An aspartate in a short loop of the target, an HPt domain-containing protein from Cyanophyceae, drew salt bridges from both chains of the starting antibody Fv. Around it lay more acidic residues and a hydrophobic patch on the adjoining helices.

Target: MSSNIPINLEYLNQISDGDEEFELELLNLFIEDAKQHLAVAEAAIKTQDFKTLEREAHHIKGSSGNVGAQTMQTVAYALEQQSLKQSLEEVPEKIESLKSYLQEIEVFVANR

Starting design: VH: QVQLVQSGAELKKPGSSVKVSCKASGYNFAEKRMNWVKQAPGQGLEWIGRIFPKYVIIHYNQDFKDKATLTVDKSTNTAYMELSSLRSEDTAVYYCARSFRHSLGDWGQGTLVTVSS VL: DIQMTQSPSTLSASVGDRVTITCKASENRNDRLSWYQQKPGKAPKLLIYGASNLHTGVPSRFSGSGSGTDFTLTISSLQPDDFATYYCGQKYNHPITFGQGTKVEVK

Folding the sequences together gives this model.
């Protein structure tokens, strides 16, 4: 069965010049960065800090795009838009989705 | 057309330092890794290290980690390699080379660094 | 460190000859092997990447083969432009290492 991870592997291959070791390095850097920003975003929910939530969502959106994580980029964009509206509607679910996608990427990297 | 144009030859005294430049054109400089390679007179090729300009990710050959320092200036599309505490063994032609897959695809013309007392 | 043993060190050949150069790695490299050509006073030029893929602009008389530890560069019919020094290089893990070179010279 083929893995269906939330990464555009063709895009990642293009930016890495087909160097698989470098691809994994980029993904590991993204994973570490995304974990930190997700934690800040999650804490911002508890205090209804929409400005922080927007900033963290914007960052995750950008870094997701940099490695071809298109599904995460889409969810982060939606999270950014909810933050701009000062609405928590589906925000916890979006954060859990991002965590789940990130875990899938971690498993993919571990099995390479 | 990808071009890598290196700075001119250098004549240096032992104990000094030198900074070799590699100006890139014809591609997105920030998005491709740049390598540096040493070729001493009559010798083969020895990889010094590599830098990814976008995130400033640097890898050194262990033999050069205390000799070479790699930097970039993204505003001028230029990679730099500085060699410190020069000795006669550092006399060589130094190349910059852009990564291509698991290989070194495009090469600069080389910079001769001569270290003599 | 991965040692790349290139042979022969020097090869005398005539125009039209089939030329074979070998490169042996101290450990498995899969297909992470490249071949470079260098002429006196000039930078190396990539010929073959991924053991067998011809780089853009390289004449079809050049070919590469092998995987794992044993790799071969072949020139099917040597031309005057092919007298040069050839290097294999590997990038499977750091550091990148090269063979010592094979000089192909006029017989």
């Amino acid at each position: 069965m083929s893995s269906n991870i939330p990464i555009n592997l063709e895009y990642l291959n293009q930016i890495s010049d087909g160097d698989e070791e470098f691809e994994l390095e980029l993904l590991n850097l993204f994973i570490e960065d995304a974990k930190q920003h997700l934690a800040v975003a999650e804490a911002a929910i508890k205090t209804q800090d929409f400005k922080t939530l927007e900033r963290e969502a914007h960052h995750i959106k950008g870094s997701s795009g940099n490695v071809g994580a298109q599904t995460m980029q889409t969810v982060a964009y939606a999270l950014e838009q909810q933050s701009l509206k000062q609405s928590l509607e589906e925000v916890p679910e979006k954060i859990e989705s991002l965590k789940s996608y990130l875990q899938e990427i971690e498993v993919f990297v571990a099995n390479r | 057309q990808v071009q890598l144009v290196q700075s001119g030859a250098e004549l240096k005294k032992p104990g000094s330092s030198v900074k070799v430049s590699c100006k890139a054109s014809g591609y997105n400089f920030a998005e491709k890794r740049m390598n540096w390679v040493k070729q001493a007179p009559g010798q083969g090729l020895e990889w010094i290290g590599r830098i990814f300009p976008k995130y400033v990710i640097i890898h050194y050959n262990q033999d050069f980690k205390d000799k070479a320092t790699l930097t970039v200036d993204k505003s001028t599309n230029t990679a730099y390699m500085e060699l410190s505490s020069l000795r006669s063994e550092d006399t060589a032609v130094y190349y910059c080379a852009r990564s291509f897959r698991h290989s070194l695809g495009d090469w600069g013309q080389g910079t001769l660094v001569t270290v003599s007392s | 460190d991965i040692q790349m043993t290139q042979s022969p060190s020097t090869l005398s050949a005539s125009v039209g000859d089939r030329v074979t150069i070998t490169c042996k790695a101290s450990e498995n490299r899969n297909d992470r092997l490249s071949w470079y050509q260098q002429k006196p006073g000039k930078a190396p030029k990539l010929l073959i990447y991924g053991a067998s893929n011809l780089h853009t602009g390289v004449p079809s008389r050049f070919s590469g083969s092998g995987s794992g530890t044993d790799f071969t560069l072949t020139i099917s019919s040597l031309q005057p432009d092919d007298f040069a020094t050839y290097y294999c290089g590997q990038k499977y893990n750091h550091p990148i290492t090269f063979g010592q070179g094979t000089k192909v010279e006029v017989k």

Structures and outcomes here were computed rather than measured, with each effect resting on a score for the predicted interface. Numbering runs sequentially along each chain, not by an antibody scheme, and that aspartate is target D19.

## Round 1: E31L, K54L, R101N

The heavy chain received E31L, K54L and R101N. The glutamate had grazed target I15, the lysine had rested against N66, and the arginine had lain along D17, hydrogen bonding backbone to backbone. The trio was superior by the score and became the incumbent.

Heavy-chain L31 now packed against target I15, L54 kept the N66 contact, and N101 hydrogen bonded to D17. Leucine plausibly suited an isoleucine neighbour better than glutamate had, though this round could not apportion credit.

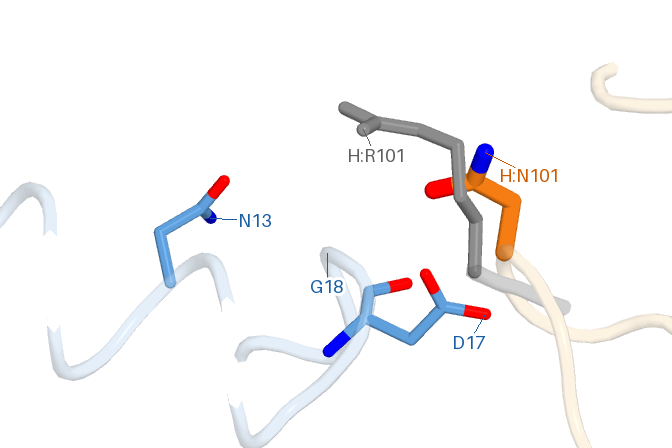
Heavy-chain R101N, with the old side chain gray, the new one orange, and target N13, D17 and G18 blue. Dashes in these pictures mark polar contacts in a single prediction; some don't hold up in repeat predictions, and the text doesn't count them.

## Round 2: F52L, H59A, H102L

Heavy-chain F52L, H59A and H102L replaced, respectively, a ring against target F22 and L26, a hydrogen bond partner of E25, and a histidine contacting G18 and D19. Predicted affinity fell sharply. With no reliable pose to inspect, the loss could not be traced to one swap.

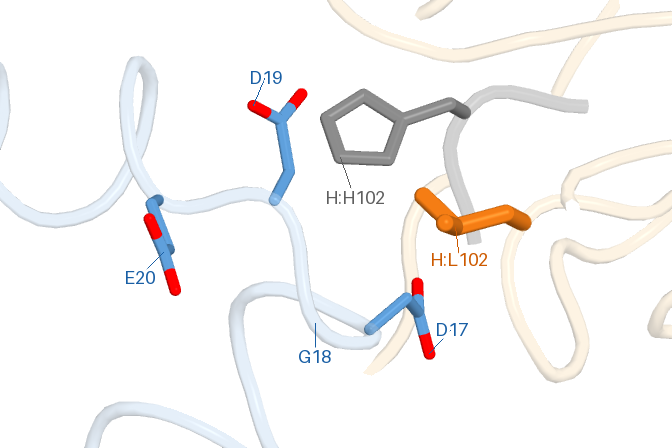
Heavy-chain H102L beside target D17, G18, D19 and E20.

## Round 3: L31S, F52L, Y55S

Heavy-chain L31S, F52L and Y55S shrank side chains that together covered target I15, F22 and L26. This variant was far inferior by the score, and its placement was uncertain. Removing so much hydrophobic surface was the likely cause.

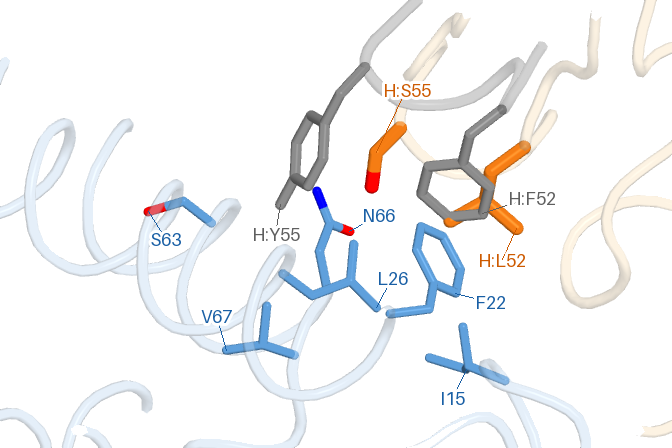
Heavy-chain F52L and Y55S near target I15, F22, L26 and N66.

## Round 4: R33P, Y55L, F100H

Next came heavy-chain R33P, Y55L and F100H. The arginine had formed a salt bridge with target D19 and touched F22, while the tyrosine had met L26 and the phenylalanine D17. The combination was expected to reduce affinity greatly. No dependable complex emerged; lost charge and proline's backbone constraint were both plausible causes.

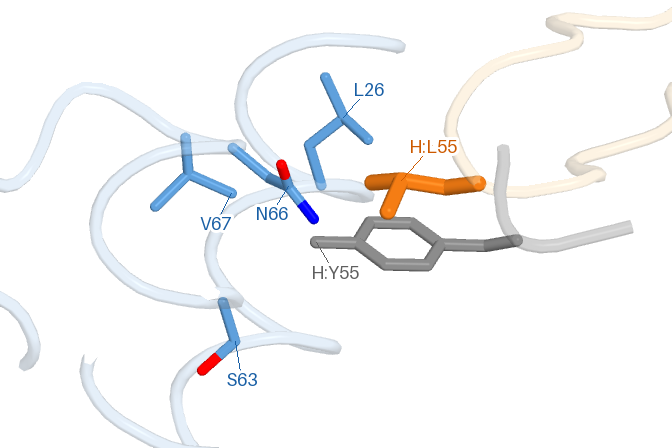
Heavy-chain Y55L with target L26, S63, N66 and V67.

## Round 5: Y55I

Heavy-chain Y55I alone replaced the CDR-H2 tyrosine lying against target L26. It was expected to enhance affinity greatly and was carried forward.

The isoleucine packed against target N66 instead, and heavy-chain N101 gained a hydrogen bond to the backbone of target D17. A compact, branched side chain may have fitted between the helices more easily, letting the other loops settle.

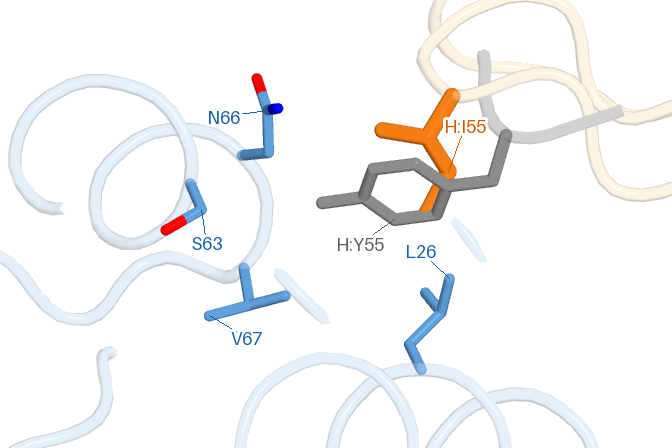
Heavy-chain Y55I among target L26, S63, N66 and V67.

## Round 6: A30T

Heavy-chain A30T altered a CDR-H1 position with no consistent target contact. The score hardly moved, so alanine stayed. Threonine found no steady partner either, probably explaining the indifference.

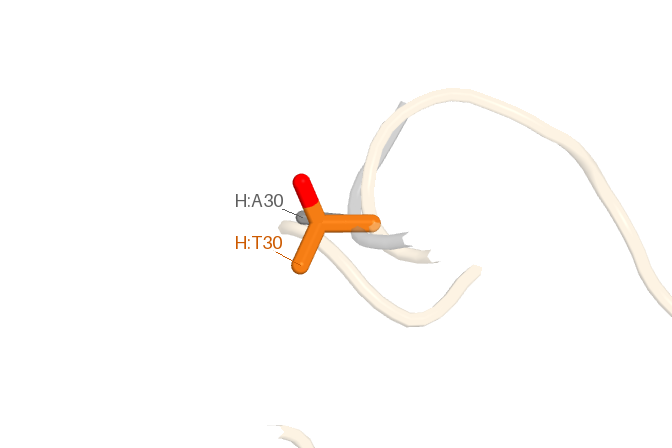
Heavy-chain A30T, with no target residue near enough to draw.

## Round 7: F52V

Heavy-chain F52V exchanged the CDR-H2 ring that by now spanned target I15, F22 and L26. By the score, the result was far inferior to the incumbent.

Valine retained only F22, and a new hydrogen bond from heavy-chain R33 to the target S16 backbone did not compensate. The patch apparently needed a side chain broad enough to reach across it.

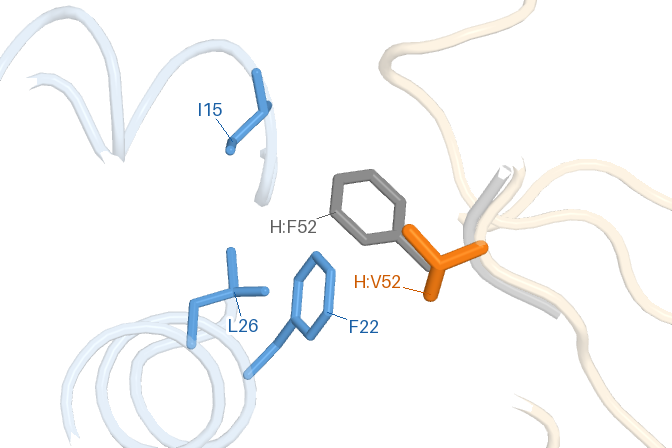
Heavy-chain F52V facing target I15, F22 and L26.

## Round 8: N101R

Heavy-chain N101R restored the original CDR-H3 arginine where asparagine had hydrogen bonded to the target D17 backbone. The reversion was expected to reduce affinity and was dropped.

Arginine still made backbone hydrogen bonds with D17 but formed no salt bridge. A short polar side chain seemed more useful here than an unpaired positive charge, even beside an acidic loop.

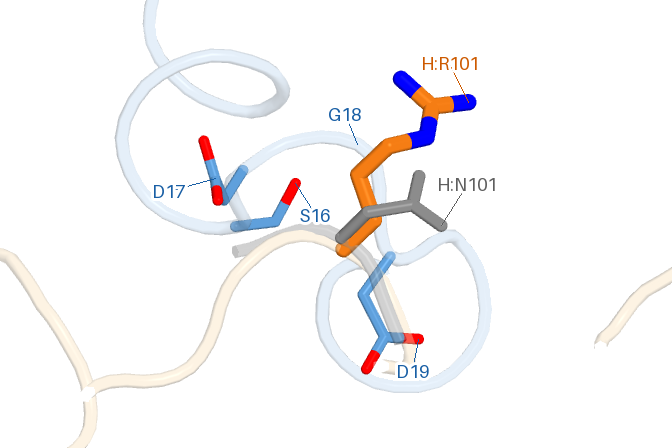
Heavy-chain N101R alongside target S16, D17, G18 and D19.

## Round 9: R33D

Heavy-chain R33D reversed the charge of the CDR-H1 residue that paired with target D19 and leaned on F22. Predicted affinity dropped steeply, and the antibody could not be placed with confidence. Aspartate presumably turned attraction to D19 into repulsion and was too short to replace arginine's packing.

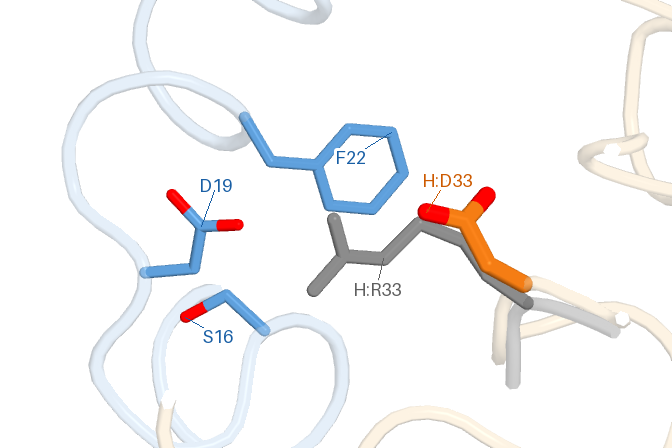
Heavy-chain R33D, laid onto the earlier design's pose, with target S16, D19 and F22.

## Round 10: F100H

In CDR-H3, heavy-chain F100H changed the ring resting on target D17. It proved inferior by the score.

Histidine only brushed D17, and the hydrogen bond from heavy-chain N101 to that residue became a backbone-to-backbone one. Although heavy-chain I57 picked up target F22, the smaller, more polar ring probably supported the target loop less well.

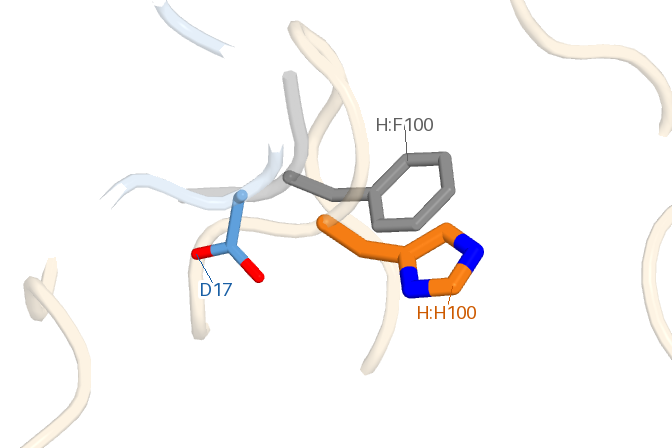
Heavy-chain F100H next to target D17.

## Round 11: L54V

Heavy-chain L54V shortened a CDR-H2 side chain that sat against target N66. The swap was expected to reduce affinity, so leucine remained.

Valine scarcely reached N66, though heavy-chain N101 added a backbone-to-backbone hydrogen bond with target D17. Since both side chains were hydrophobic, reach was the likely difference.

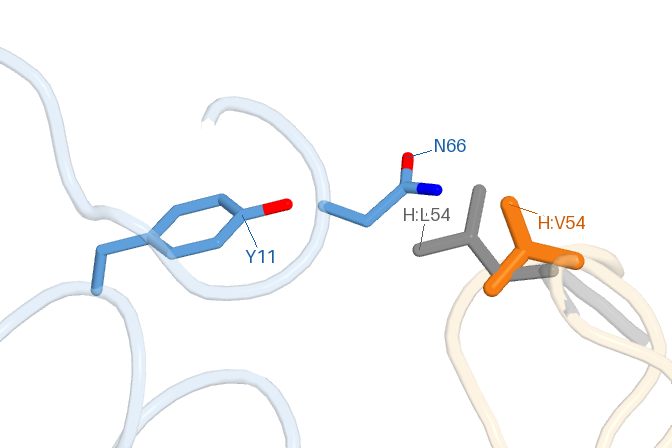
Heavy-chain L54V near target Y11 and N66.

## Round 12: I57H

Heavy-chain I57H put a polar ring in CDR-H2 where isoleucine had contacted target L29. Superior by the score, this design became the incumbent.

Histidine kept the L29 contact and added a hydrogen bond to target E25. A polar residue probably suited this border between hydrophobic and acidic surface.

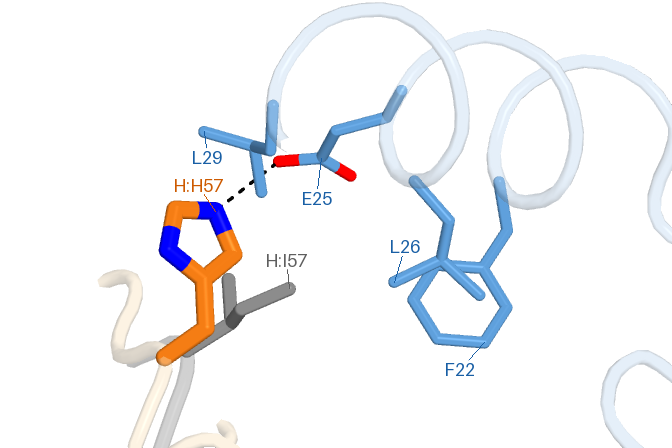
Heavy-chain I57H with target F22, E25, L26 and L29.

## Round 13: K32Y, R33N, N101L

Heavy-chain K32Y, R33N and N101L came together. The lysine had paired with target D17 and hydrogen bonded to the Q14 backbone, the arginine had engaged D19 and F22, and the asparagine had held the D17 backbone. A large reduction in affinity was predicted, with no trustworthy pose. Removing positive charge from around the acidic loop likely contributed.

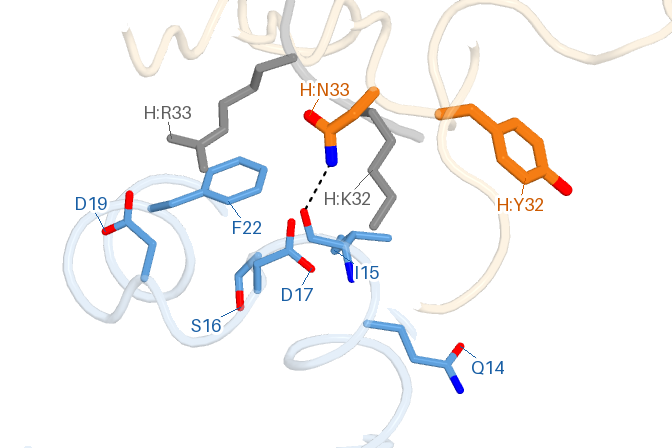
Heavy-chain R33N and K32Y by target Q14, D17, D19 and F22.

## Round 14: H57N

Heavy-chain H57N replaced the histidine touching target E25 and L29. Expected affinity was essentially unchanged, and histidine was kept.

Asparagine only skimmed both residues, while heavy-chain H59 packed against target E25 and heavy-chain R33 hydrogen bonded to the target S16 backbone. Those contacts may have compensated, or polarity here may have mattered more than histidine's particular hydrogen bond.

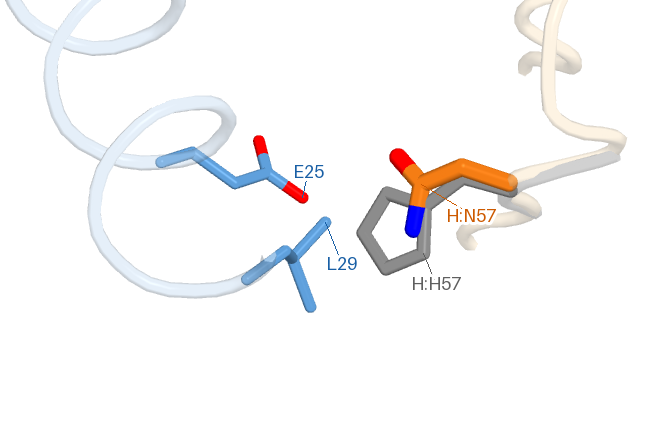
Heavy-chain H57N opposite target E25 and L29.

## Round 15: F52V, H57Y, N101D

Heavy-chain F52V, H57Y and N101D changed the residues contacting, respectively, the target's hydrophobic patch, E25 and L29, and the D17 backbone. The set was far inferior by the score and yielded no credible pose. F52V had been costly alone, and an aspartate near target D17 may have added repulsion.

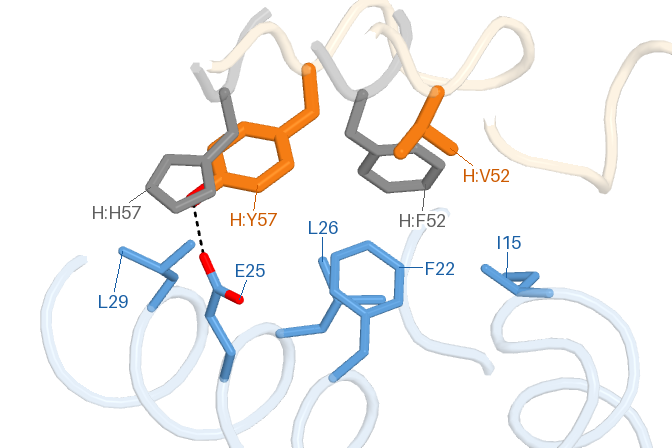
Heavy-chain H57Y and F52V with target I15, F22, E25, L26 and L29.

## Round 16: Y92F

Light-chain Y92F removed the hydroxyl from a CDR-L3 tyrosine in glancing contact with target E21. The variant scored about level with the incumbent and was not adopted. Phenylalanine made the same marginal contact, suggesting the hydroxyl had contributed little.

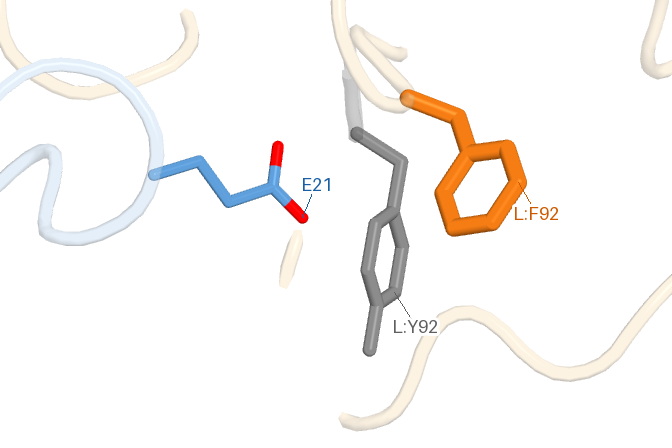
Light-chain Y92F beside target E21.

## Round 17: L31G, N101R, R32Y

Heavy-chain L31G and N101R were combined with light-chain R32Y in CDR-L1. The leucine had covered target I15, the asparagine had bonded to D17, and the arginine had formed salt bridges with E20 and E21. Together they were expected to reduce affinity substantially.

Glycine barely met target I15, and tyrosine lost the salt bridges, only grazing E21. Heavy-chain R101 contacted target D17 and G18, but heavy-chain R33 and F52 stopped packing against target D19 and I15, respectively. The loss probably reflected loosening at several places.

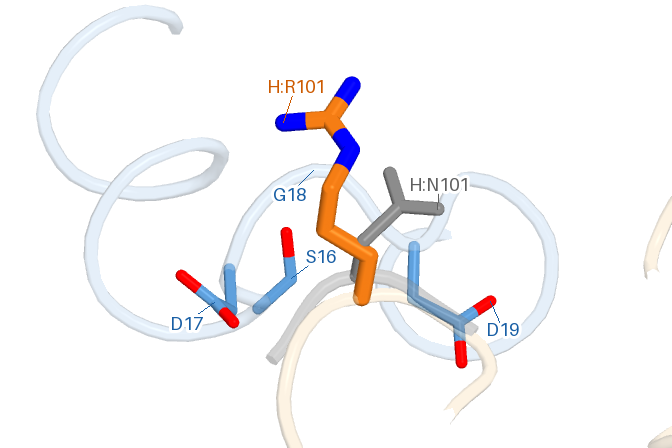
Heavy-chain N101R near target S16, D17, G18 and D19.

## Round 18: K32V, K91M, N93P

Heavy-chain K32V accompanied light-chain K91M and N93P. The lysines had paired with target D17 and D19, respectively, and the asparagine had lightly touched E21. The score put this variant far below the incumbent. Its pose was unresolved, leaving lost salt bridges as a likely cause and proline's effect on CDR-L3 as another possibility.

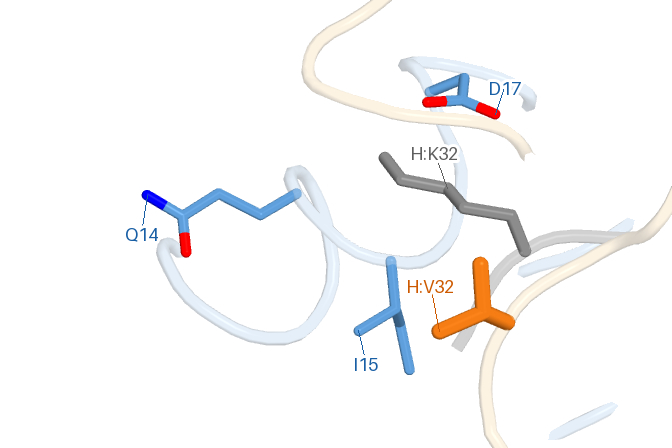
Heavy-chain K32V with target Q14, I15 and D17.

## What the predictions favored

The best design came from round 12, carried heavy-chain E31L, K54L, Y55I, I57H and R101N, and was far superior to the start by the score, with a confidently predicted interface.

Final design: VH: QVQLVQSGAELKKPGSSVKVSCKASGYNFALKRMNWVKQAPGQGLEWIGRIFPLIVHIHYNQDFKDKATLTVDKSTNTAYMELSSLRSEDTAVYYCARSFNHSLGDWGQGTLVTVSS VL: DIQMTQSPSTLSASVGDRVTITCKASENRNDRLSWYQQKPGKAPKLLIYGASNLHTGVPSRFSGSGSGTDFTLTISSLQPDDFATYYCGQKYNHPITFGQGTKVEVK

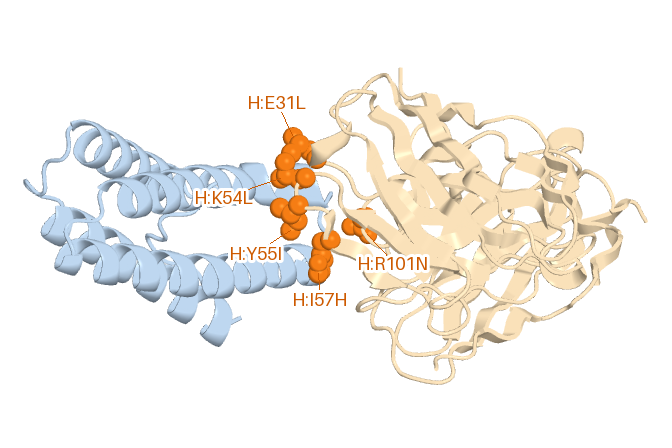
The final complex, with the target pale blue, the binder pale orange, and side chains differing from the start as orange spheres.

The predictions favored positive charges with specific acidic partners: heavy-chain K32 for target D17, heavy-chain R33 and light-chain K91 for target D19, and light-chain R32 for target E20 and E21. Of these, only R33 was swapped alone, so its case was firmest.

On the helices, they favored a broad aromatic at heavy-chain 52 across target I15, F22 and L26, leucine at 54 and isoleucine at 55 against target N66, and, less certainly, leucine at 31. Heavy-chain 57 did best with histidine or asparagine near target E25. Beside target D17, the preference was phenylalanine at heavy-chain 100 and a short, neutral hydrogen bonder at 101. Heavy-chain H59 and H102 also hydrogen bonded to target acids but were never tested separately.

The swaps to avoid were those that shrank heavy-chain 52 or 54, put histidine at 100 or arginine at 101, or removed or reversed the paired positive charges.